The nanobody covered a largely helical surface of the archaeal large ribosomal subunit protein eL20, where exposed hydrophobic side chains lay among lysines and arginines. All structures and binding effects described here were computed, and none was measured.

Target sequence: MLSIYRVSGKFRMGEFIQKFSIEVIAENEDKAKEYTYSILGSKHKVKRYHIWIQDIQKISPDEAEDPRVAFKYKLLTEGQIVQ

Starting nanobody (VHH): QVQLQESGGGLVQAGGSLRLSCAASGSISSFFFMDWDRQAPGKQRELVATIINDGRIGYADSVKGRFTISRDNAKNTVYLQMNSLKPEDTAVYYCNAERSPAVVGEYSYWGQGTQVTVSS

Numbering runs sequentially along each chain, without an antibody scheme. Initially, binder Asp35 and Asp37 formed salt bridges with target Arg68, and Asp35 also paired with target Lys72. Binder Phe32, Phe33, Leu47 and Ile52 together covered target Phe71, Leu75 and Leu76. Each trial mutated the best nanobody so far, called the parent.

Trial 1 changed CDR3 glutamate 106 to arginine, replacing a salt bridge partner of target Lys43. The mutation was predicted to boost binding and was kept. Arginine hydrogen-bonded to the backbone of target Ser21, suggesting that a long donor suited this spot better than the acid.

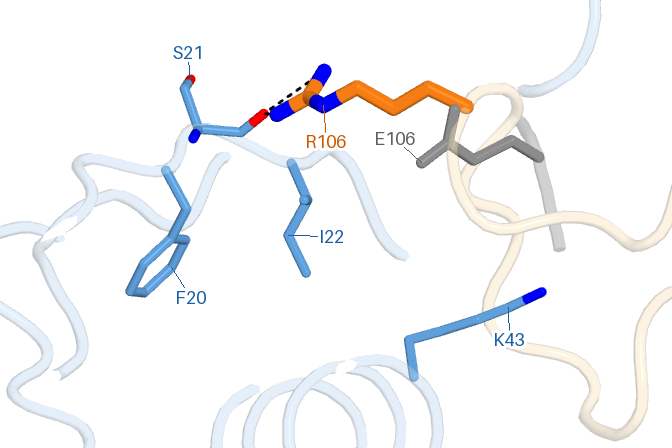
Glutamate 106 to arginine, with the old side chain gray, the new one orange, and target Phe20, Ser21, Ile22 and Lys43 blue. These views use one predicted model apiece and draw its polar contacts as dashes; the discussion ignores those that don't recur across predictions.

Trial 2 changed isoleucine 52 to leucine and isoleucine 57 to methionine in CDR2. The first had rested on target Leu75 and Leu76, while the second grazed Leu75 and Ile81. The variant was expected to be a weaker binder and was dropped. Local contacts changed little, though binder Val104 left target Ile39, and neither mutation could be singled out.

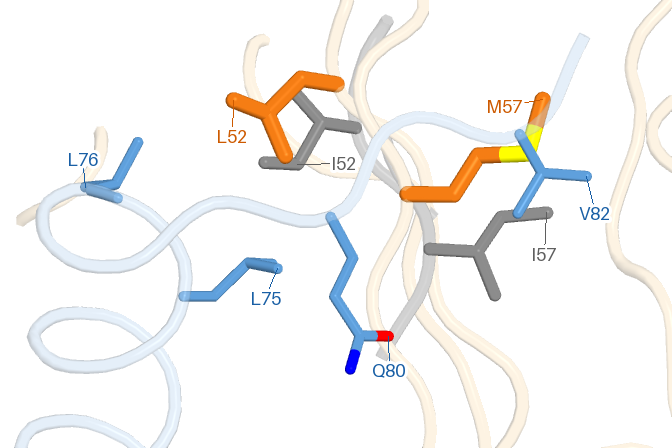
Isoleucine 52 to leucine and isoleucine 57 to methionine, near target Leu75 and Leu76.

Trial 3 combined glycine 58 to arginine in CDR2 with proline 101 to arginine and valine 103 to methionine in CDR3. On the target, glycine had skimmed Phe71 and Leu75, proline had brushed Ile25 and Tyr35, and valine had packed against Ile25, Val69 and Lys72. Together they were predicted to boost binding and were carried forward.

In a shifted pose, binder Arg58 lay across target Phe71, Lys74 and Leu75 and paired with Glu78, despite the nearby positive charge of Lys74. Binder Arg101 bridged to target Glu27 and touched Leu2 and Leu76, while the methionine only grazed target Ser38. The arginines plausibly helped by combining packing with charge pairing.

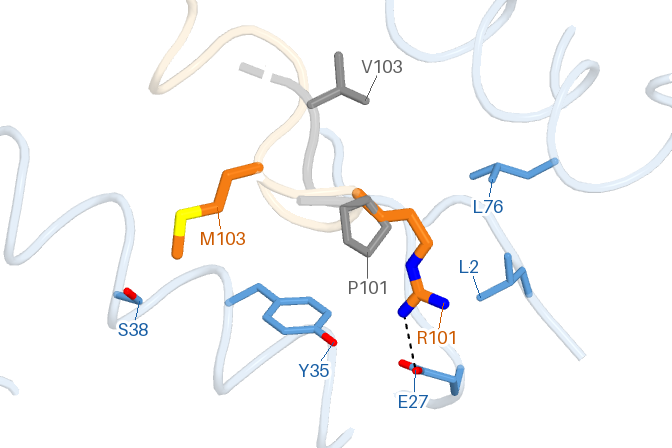
Valine 103 to methionine and proline 101 to arginine, with the old binder overlaid on the new pose, near target Glu27, Tyr35 and Ser38.

Trial 4 changed CDR1 phenylalanine 33 to tryptophan, where the ring had contacted target Lys72, Leu75 and Leu76. Expected to be a stronger binder, this became the parent. Tryptophan retained Lys72 and Leu76, and binder Tyr107 gained hydrogen bonds to target Arg68 and Lys72 as binder Glu98 lost its salt bridges to them. The broader ring may have suited the lysine better.

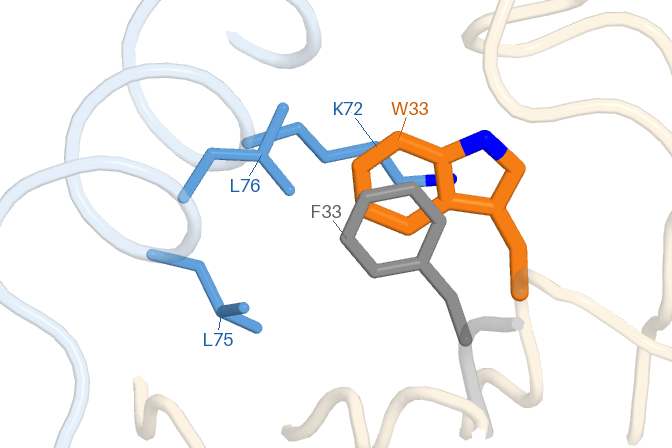
Phenylalanine 33 to tryptophan, beside target Lys72, Leu75 and Leu76.

Trial 5 paired arginine 56 to lysine in CDR2 with valine 104 to isoleucine in CDR3. Arginine had hydrogen-bonded to the target's Leu76 backbone and touched Gly79, and valine had met target Val69 and Lys72. Predicted binding was about the same, so the parent stayed. Lysine lost that bond while isoleucine made backbone hydrogen bonds with target Arg68 and Lys72, so gains and losses perhaps cancelled.

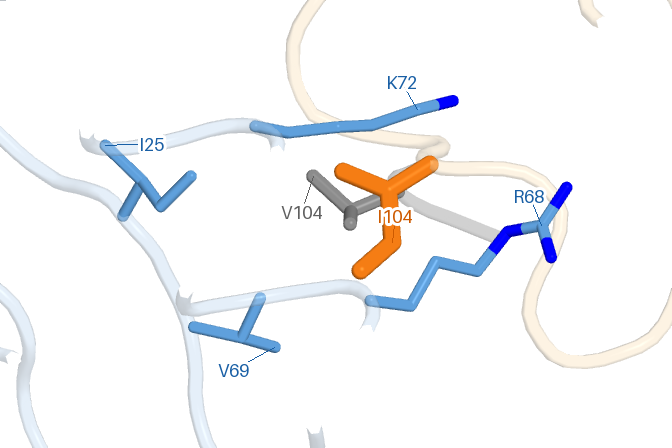
Valine 104 to isoleucine, beside target Arg68, Val69 and Lys72.

In trial 6, the mutation was CDR3 glycine 105 to aspartate, at a position just touching target Arg68. It was predicted to diminish binding and was discarded. Aspartate found no steady partner, and binder Val104 and Tyr107 lost contact with target Val69 and Arg68, respectively. The loop may have needed glycine's flexibility.

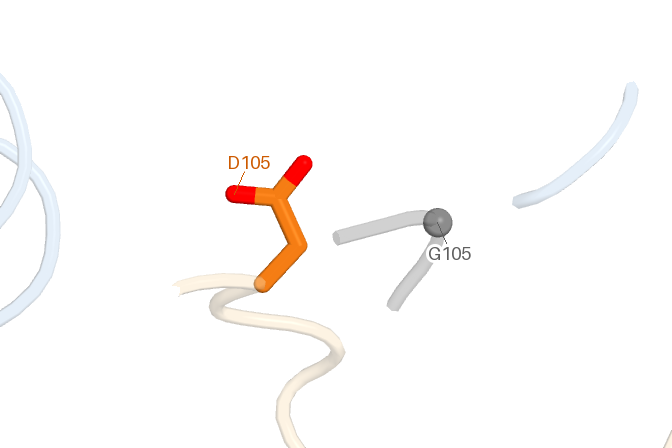
Glycine 105 to aspartate, with the old binder overlaid on the new pose and no target residue close enough to draw.

Trial 7 changed arginine 101 to glycine. The side chain had paired with target Glu27, hydrogen-bonded to Tyr35 and leaned on Leu76. A weaker binder was expected, and the parent stood. Glycine made no lasting contact, supporting a contribution from arginine in this parent.

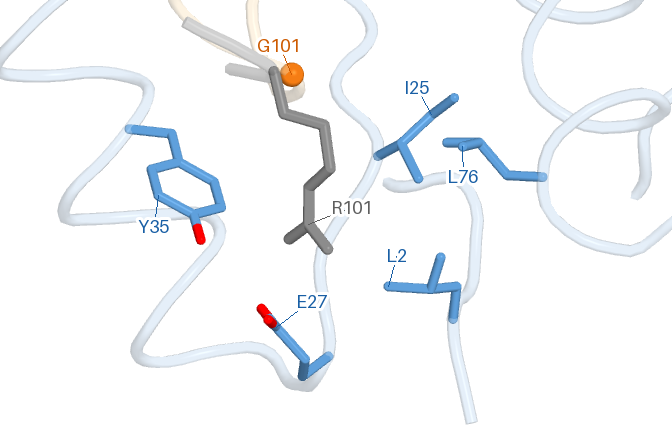
Arginine 101 to glycine, near target Glu27, Tyr35 and Leu76.

Trial 8 tested isoleucine 57 to leucine, where the residue now shared a backbone hydrogen bond with target Gln80 and touched Val82. Predicted binding hardly moved, and isoleucine stayed. Leucine reproduced both contacts, as might be expected of a similarly sized hydrophobe on the same backbone.

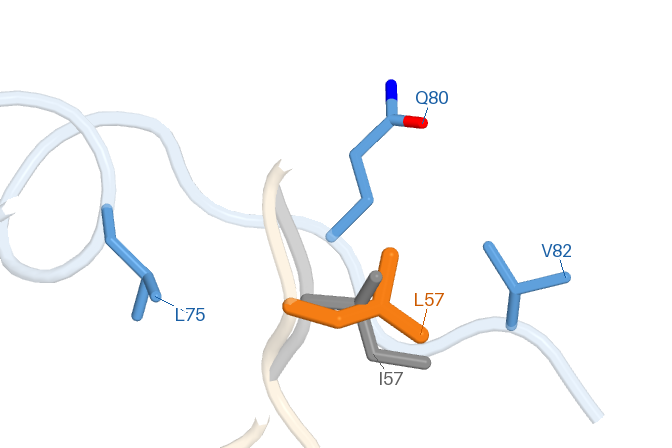
Isoleucine 57 to leucine, beside target Leu75, Gln80 and Val82.

Trial 9 changed arginine 56 to tryptophan, at its contact with target Gly79 and the Leu76 backbone. This was predicted to diminish binding and was not kept. The ring lay against target Gly79, Gln80 and Val82, but lost the hydrogen bond. Lysine had also lost it without a net cost, though alongside a second mutation, so bulk may have mattered too.

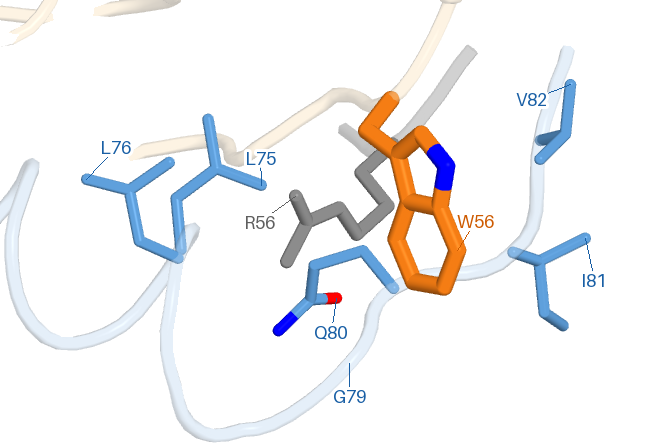
Arginine 56 to tryptophan, near target Leu76, Gly79, Gln80 and Val82.

Trial 10 changed arginine 58 to tryptophan. Arginine had spanned target Phe71, Lys74 and Leu75 and paired with Glu78. The variant was expected to be a much weaker binder and was rejected. The pose shifted, and tryptophan held only Phe71 and Leu75. A rigid, neutral ring apparently could not replace the long, charged chain.

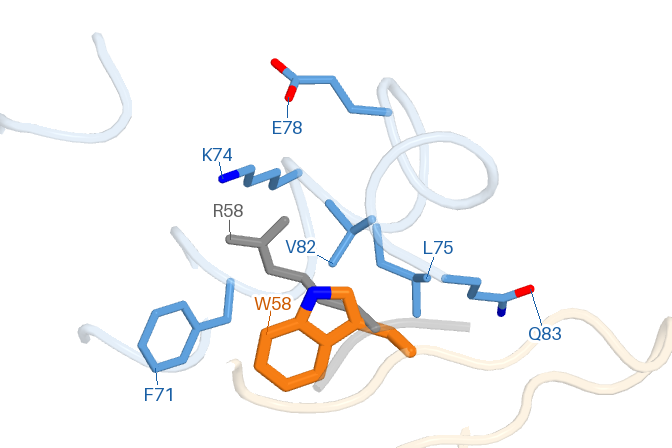
Arginine 58 to tryptophan, near target Phe71, Lys74, Leu75 and Glu78.

Trial 11 combined alanine 102 to leucine with valine 104 to isoleucine in CDR3. Alanine had touched target Tyr35, and valine target Val69 and Lys72. The pair was predicted to boost binding and was adopted. Leucine reached target Leu2, Ile25 and Tyr35, probably filling that hydrophobic patch better, while isoleucine met target Arg68 and Lys72.

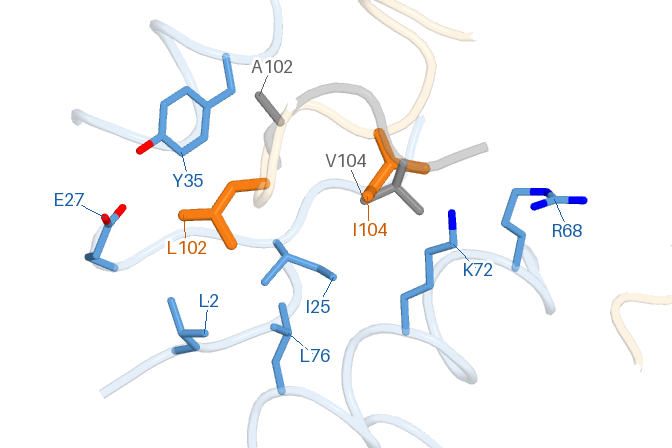
Alanine 102 to leucine and valine 104 to isoleucine, near target Leu2, Ile25, Tyr35, Arg68 and Lys72.

Trial 12 changed CDR2 threonine 50 to alanine, where threonine had pressed against target Phe71. The result, expected to be a stronger binder, became the parent. Alanine scarcely reached the target, but binder Trp33 and Ile52 regained target Leu75, and binder Arg56 recovered its bond to the target's Leu76 backbone. Trimming one side chain seemingly let its neighbours settle closer.

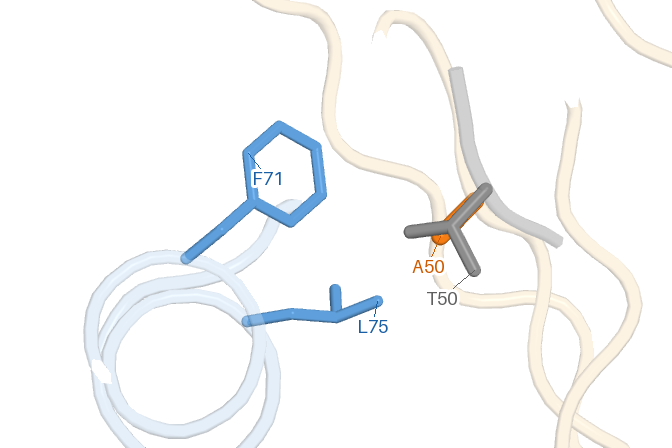
Threonine 50 to alanine, beside target Phe71 and Leu75.

Trial 13 changed phenylalanine 32 to tyrosine and tryptophan 33 to phenylalanine in CDR1, plus methionine 103 to valine. Both rings had touched target Leu76, tryptophan also Lys72 and Leu75, and methionine target Tyr35 and Ile39. The set was predicted to diminish binding sharply and was dropped. Those contacts survived, explaining little, although binder Arg106 lost target Ile39. Trial 4 suggested that removing tryptophan contributed.

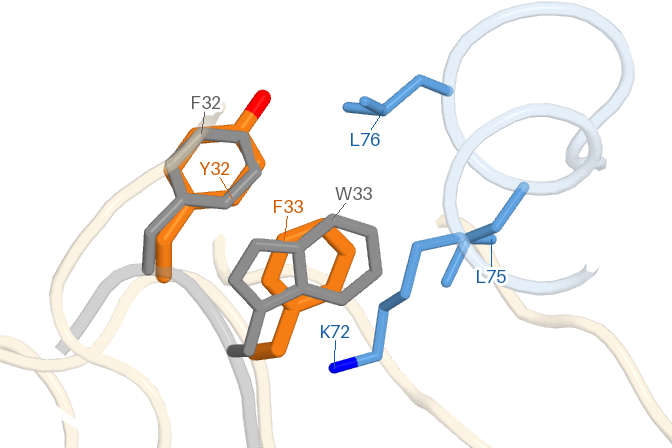
Tryptophan 33 to phenylalanine and phenylalanine 32 to tyrosine, beside target Lys72, Leu75 and Leu76.

Trial 14 joined tryptophan 33 to isoleucine with aspartate 35 to glutamate in CDR1. The ring had covered target Lys72, Leu75 and Leu76, and the acid had bridged target Arg68 and Lys72. A far weaker binder was expected, so the parent remained. Glutamate kept both salt bridges, but isoleucine reached only Leu75, making lost aromatic coverage the likelier cause.

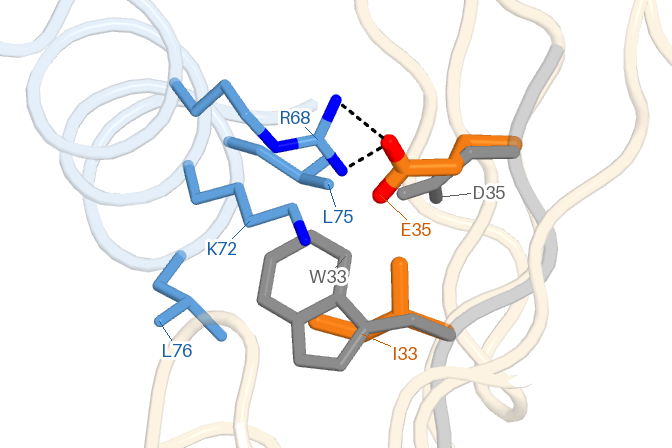
Tryptophan 33 to isoleucine and aspartate 35 to glutamate, near target Arg68, Lys72, Leu75 and Leu76.

Trial 15 revisited isoleucine 57 to leucine, in a parent where isoleucine merely brushed target Leu75. Predicted binding was essentially unchanged, and the parent stayed. Leucine gained a backbone hydrogen bond with target Gln80 and contact with Val82, suggesting that these contacts added little.

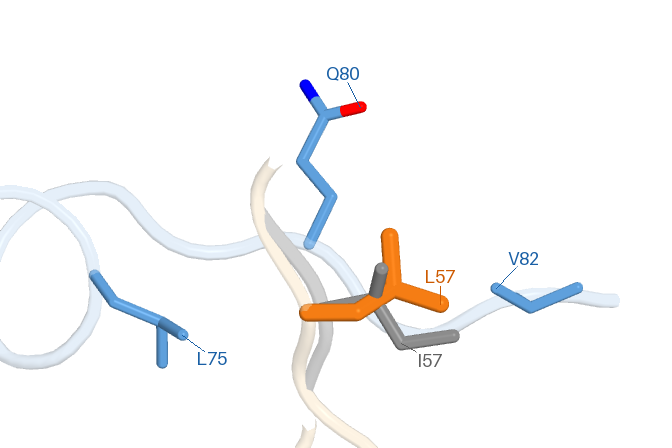
Isoleucine 57 to leucine, near target Leu75, Gln80 and Val82.

Trial 16 changed glycine 55 to glutamine, isoleucine 57 to valine and arginine 58 to glutamine in CDR2. Glycine had lacked a steady partner, isoleucine had grazed target Leu75, and arginine had covered target Phe71, Lys74 and Leu75. The combination was predicted to diminish binding and was discarded. Packing at these positions was unchanged and offered no explanation.

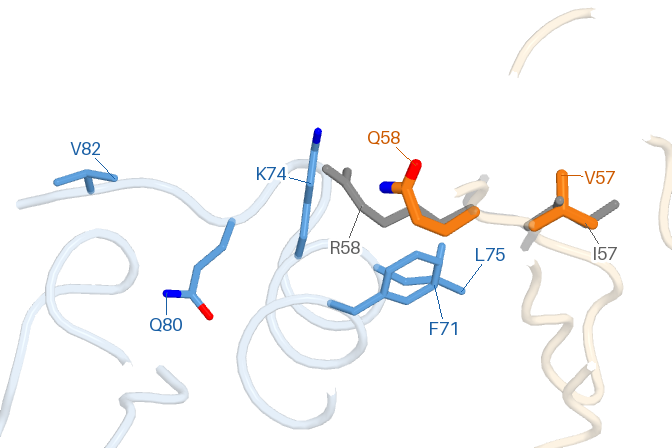
Arginine 58 to glutamine and isoleucine 57 to valine, near target Phe71, Lys74 and Leu75.

Trial 17 returned leucine 102 to alanine, where leucine had nestled against target Leu2, Ile25 and Tyr35. This was expected to be a weaker binder, so leucine stayed. Alanine held only Tyr35, and binder Arg101 regaining target Glu27 did not compensate. This single mutation supported a role for leucine in trial 11's gain.

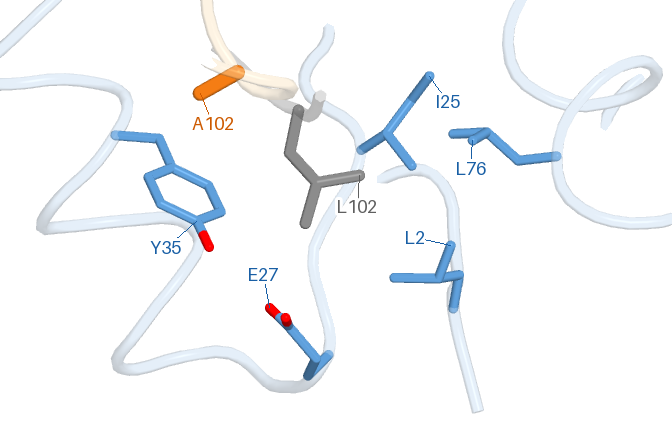
Leucine 102 to alanine, beside target Leu2, Ile25 and Tyr35.

Trial 18 combined arginine 58 to serine with leucine 102 to phenylalanine. Arginine had lain on target Phe71, Lys74 and Leu75, and leucine on target Leu2, Ile25 and Tyr35. The pair was predicted to diminish binding greatly and was rejected. Serine lost Lys74, while phenylalanine kept leucine's partners and added target Leu76. Trial 10 pointed toward the missing arginine, though crowding by the ring remained possible.

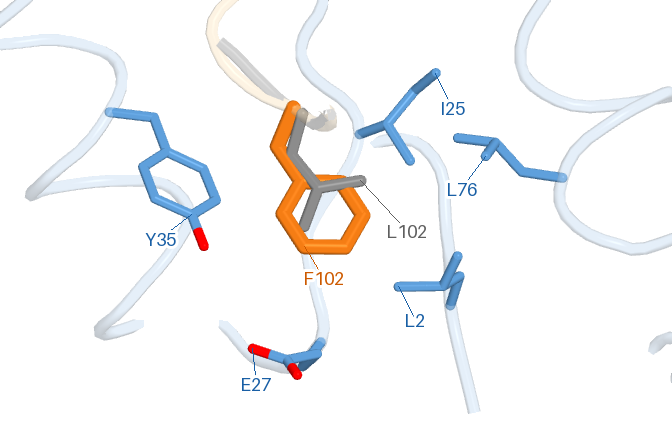
Leucine 102 to phenylalanine, near target Leu2, Ile25, Tyr35 and Leu76.

The best design came from trial 12 and was expected to be a much stronger binder than the start, with a confidently predicted interface. Its new residues were Trp33, Ala50, Arg58, Arg101, Leu102, Met103, Ile104 and Arg106.

Final nanobody: QVQLQESGGGLVQAGGSLRLSCAASGSISSFFWMDWDRQAPGKQRELVAAIINDGRIRYADSVKGRFTISRDNAKNTVYLQMNSLKPEDTAVYYCNAERSRLMIGRYSYWGQGTQVTVSS

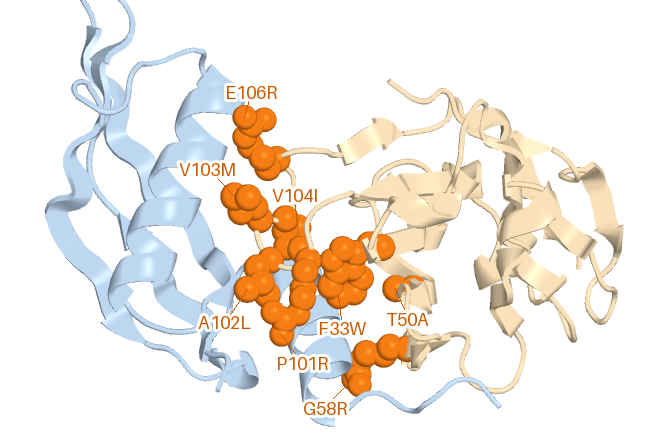
The final complex, with the target pale blue, the binder pale orange and side chains that differ from the start as orange spheres.

Overall, the predictions favored a binder that met target Arg68 and Lys72 with acids, here Asp35, Asp37 and Glu98, while covering target Phe71, Leu75 and Leu76. On the binder, that coverage came from a broad aromatic at 33, a long arginine at 58 and hydrophobes at 32, 47 and 52, helped by a small residue at 50. In CDR3, they favored leucine at 102 against target Leu2, Ile25 and Tyr35, and arginine at 106, which ended up hydrogen-bonded to target Ser38 and Ser42. They disfavored replacing binder Trp33 or Arg58, shrinking 101 or 102, and placing tryptophan at 56 or aspartate at 105.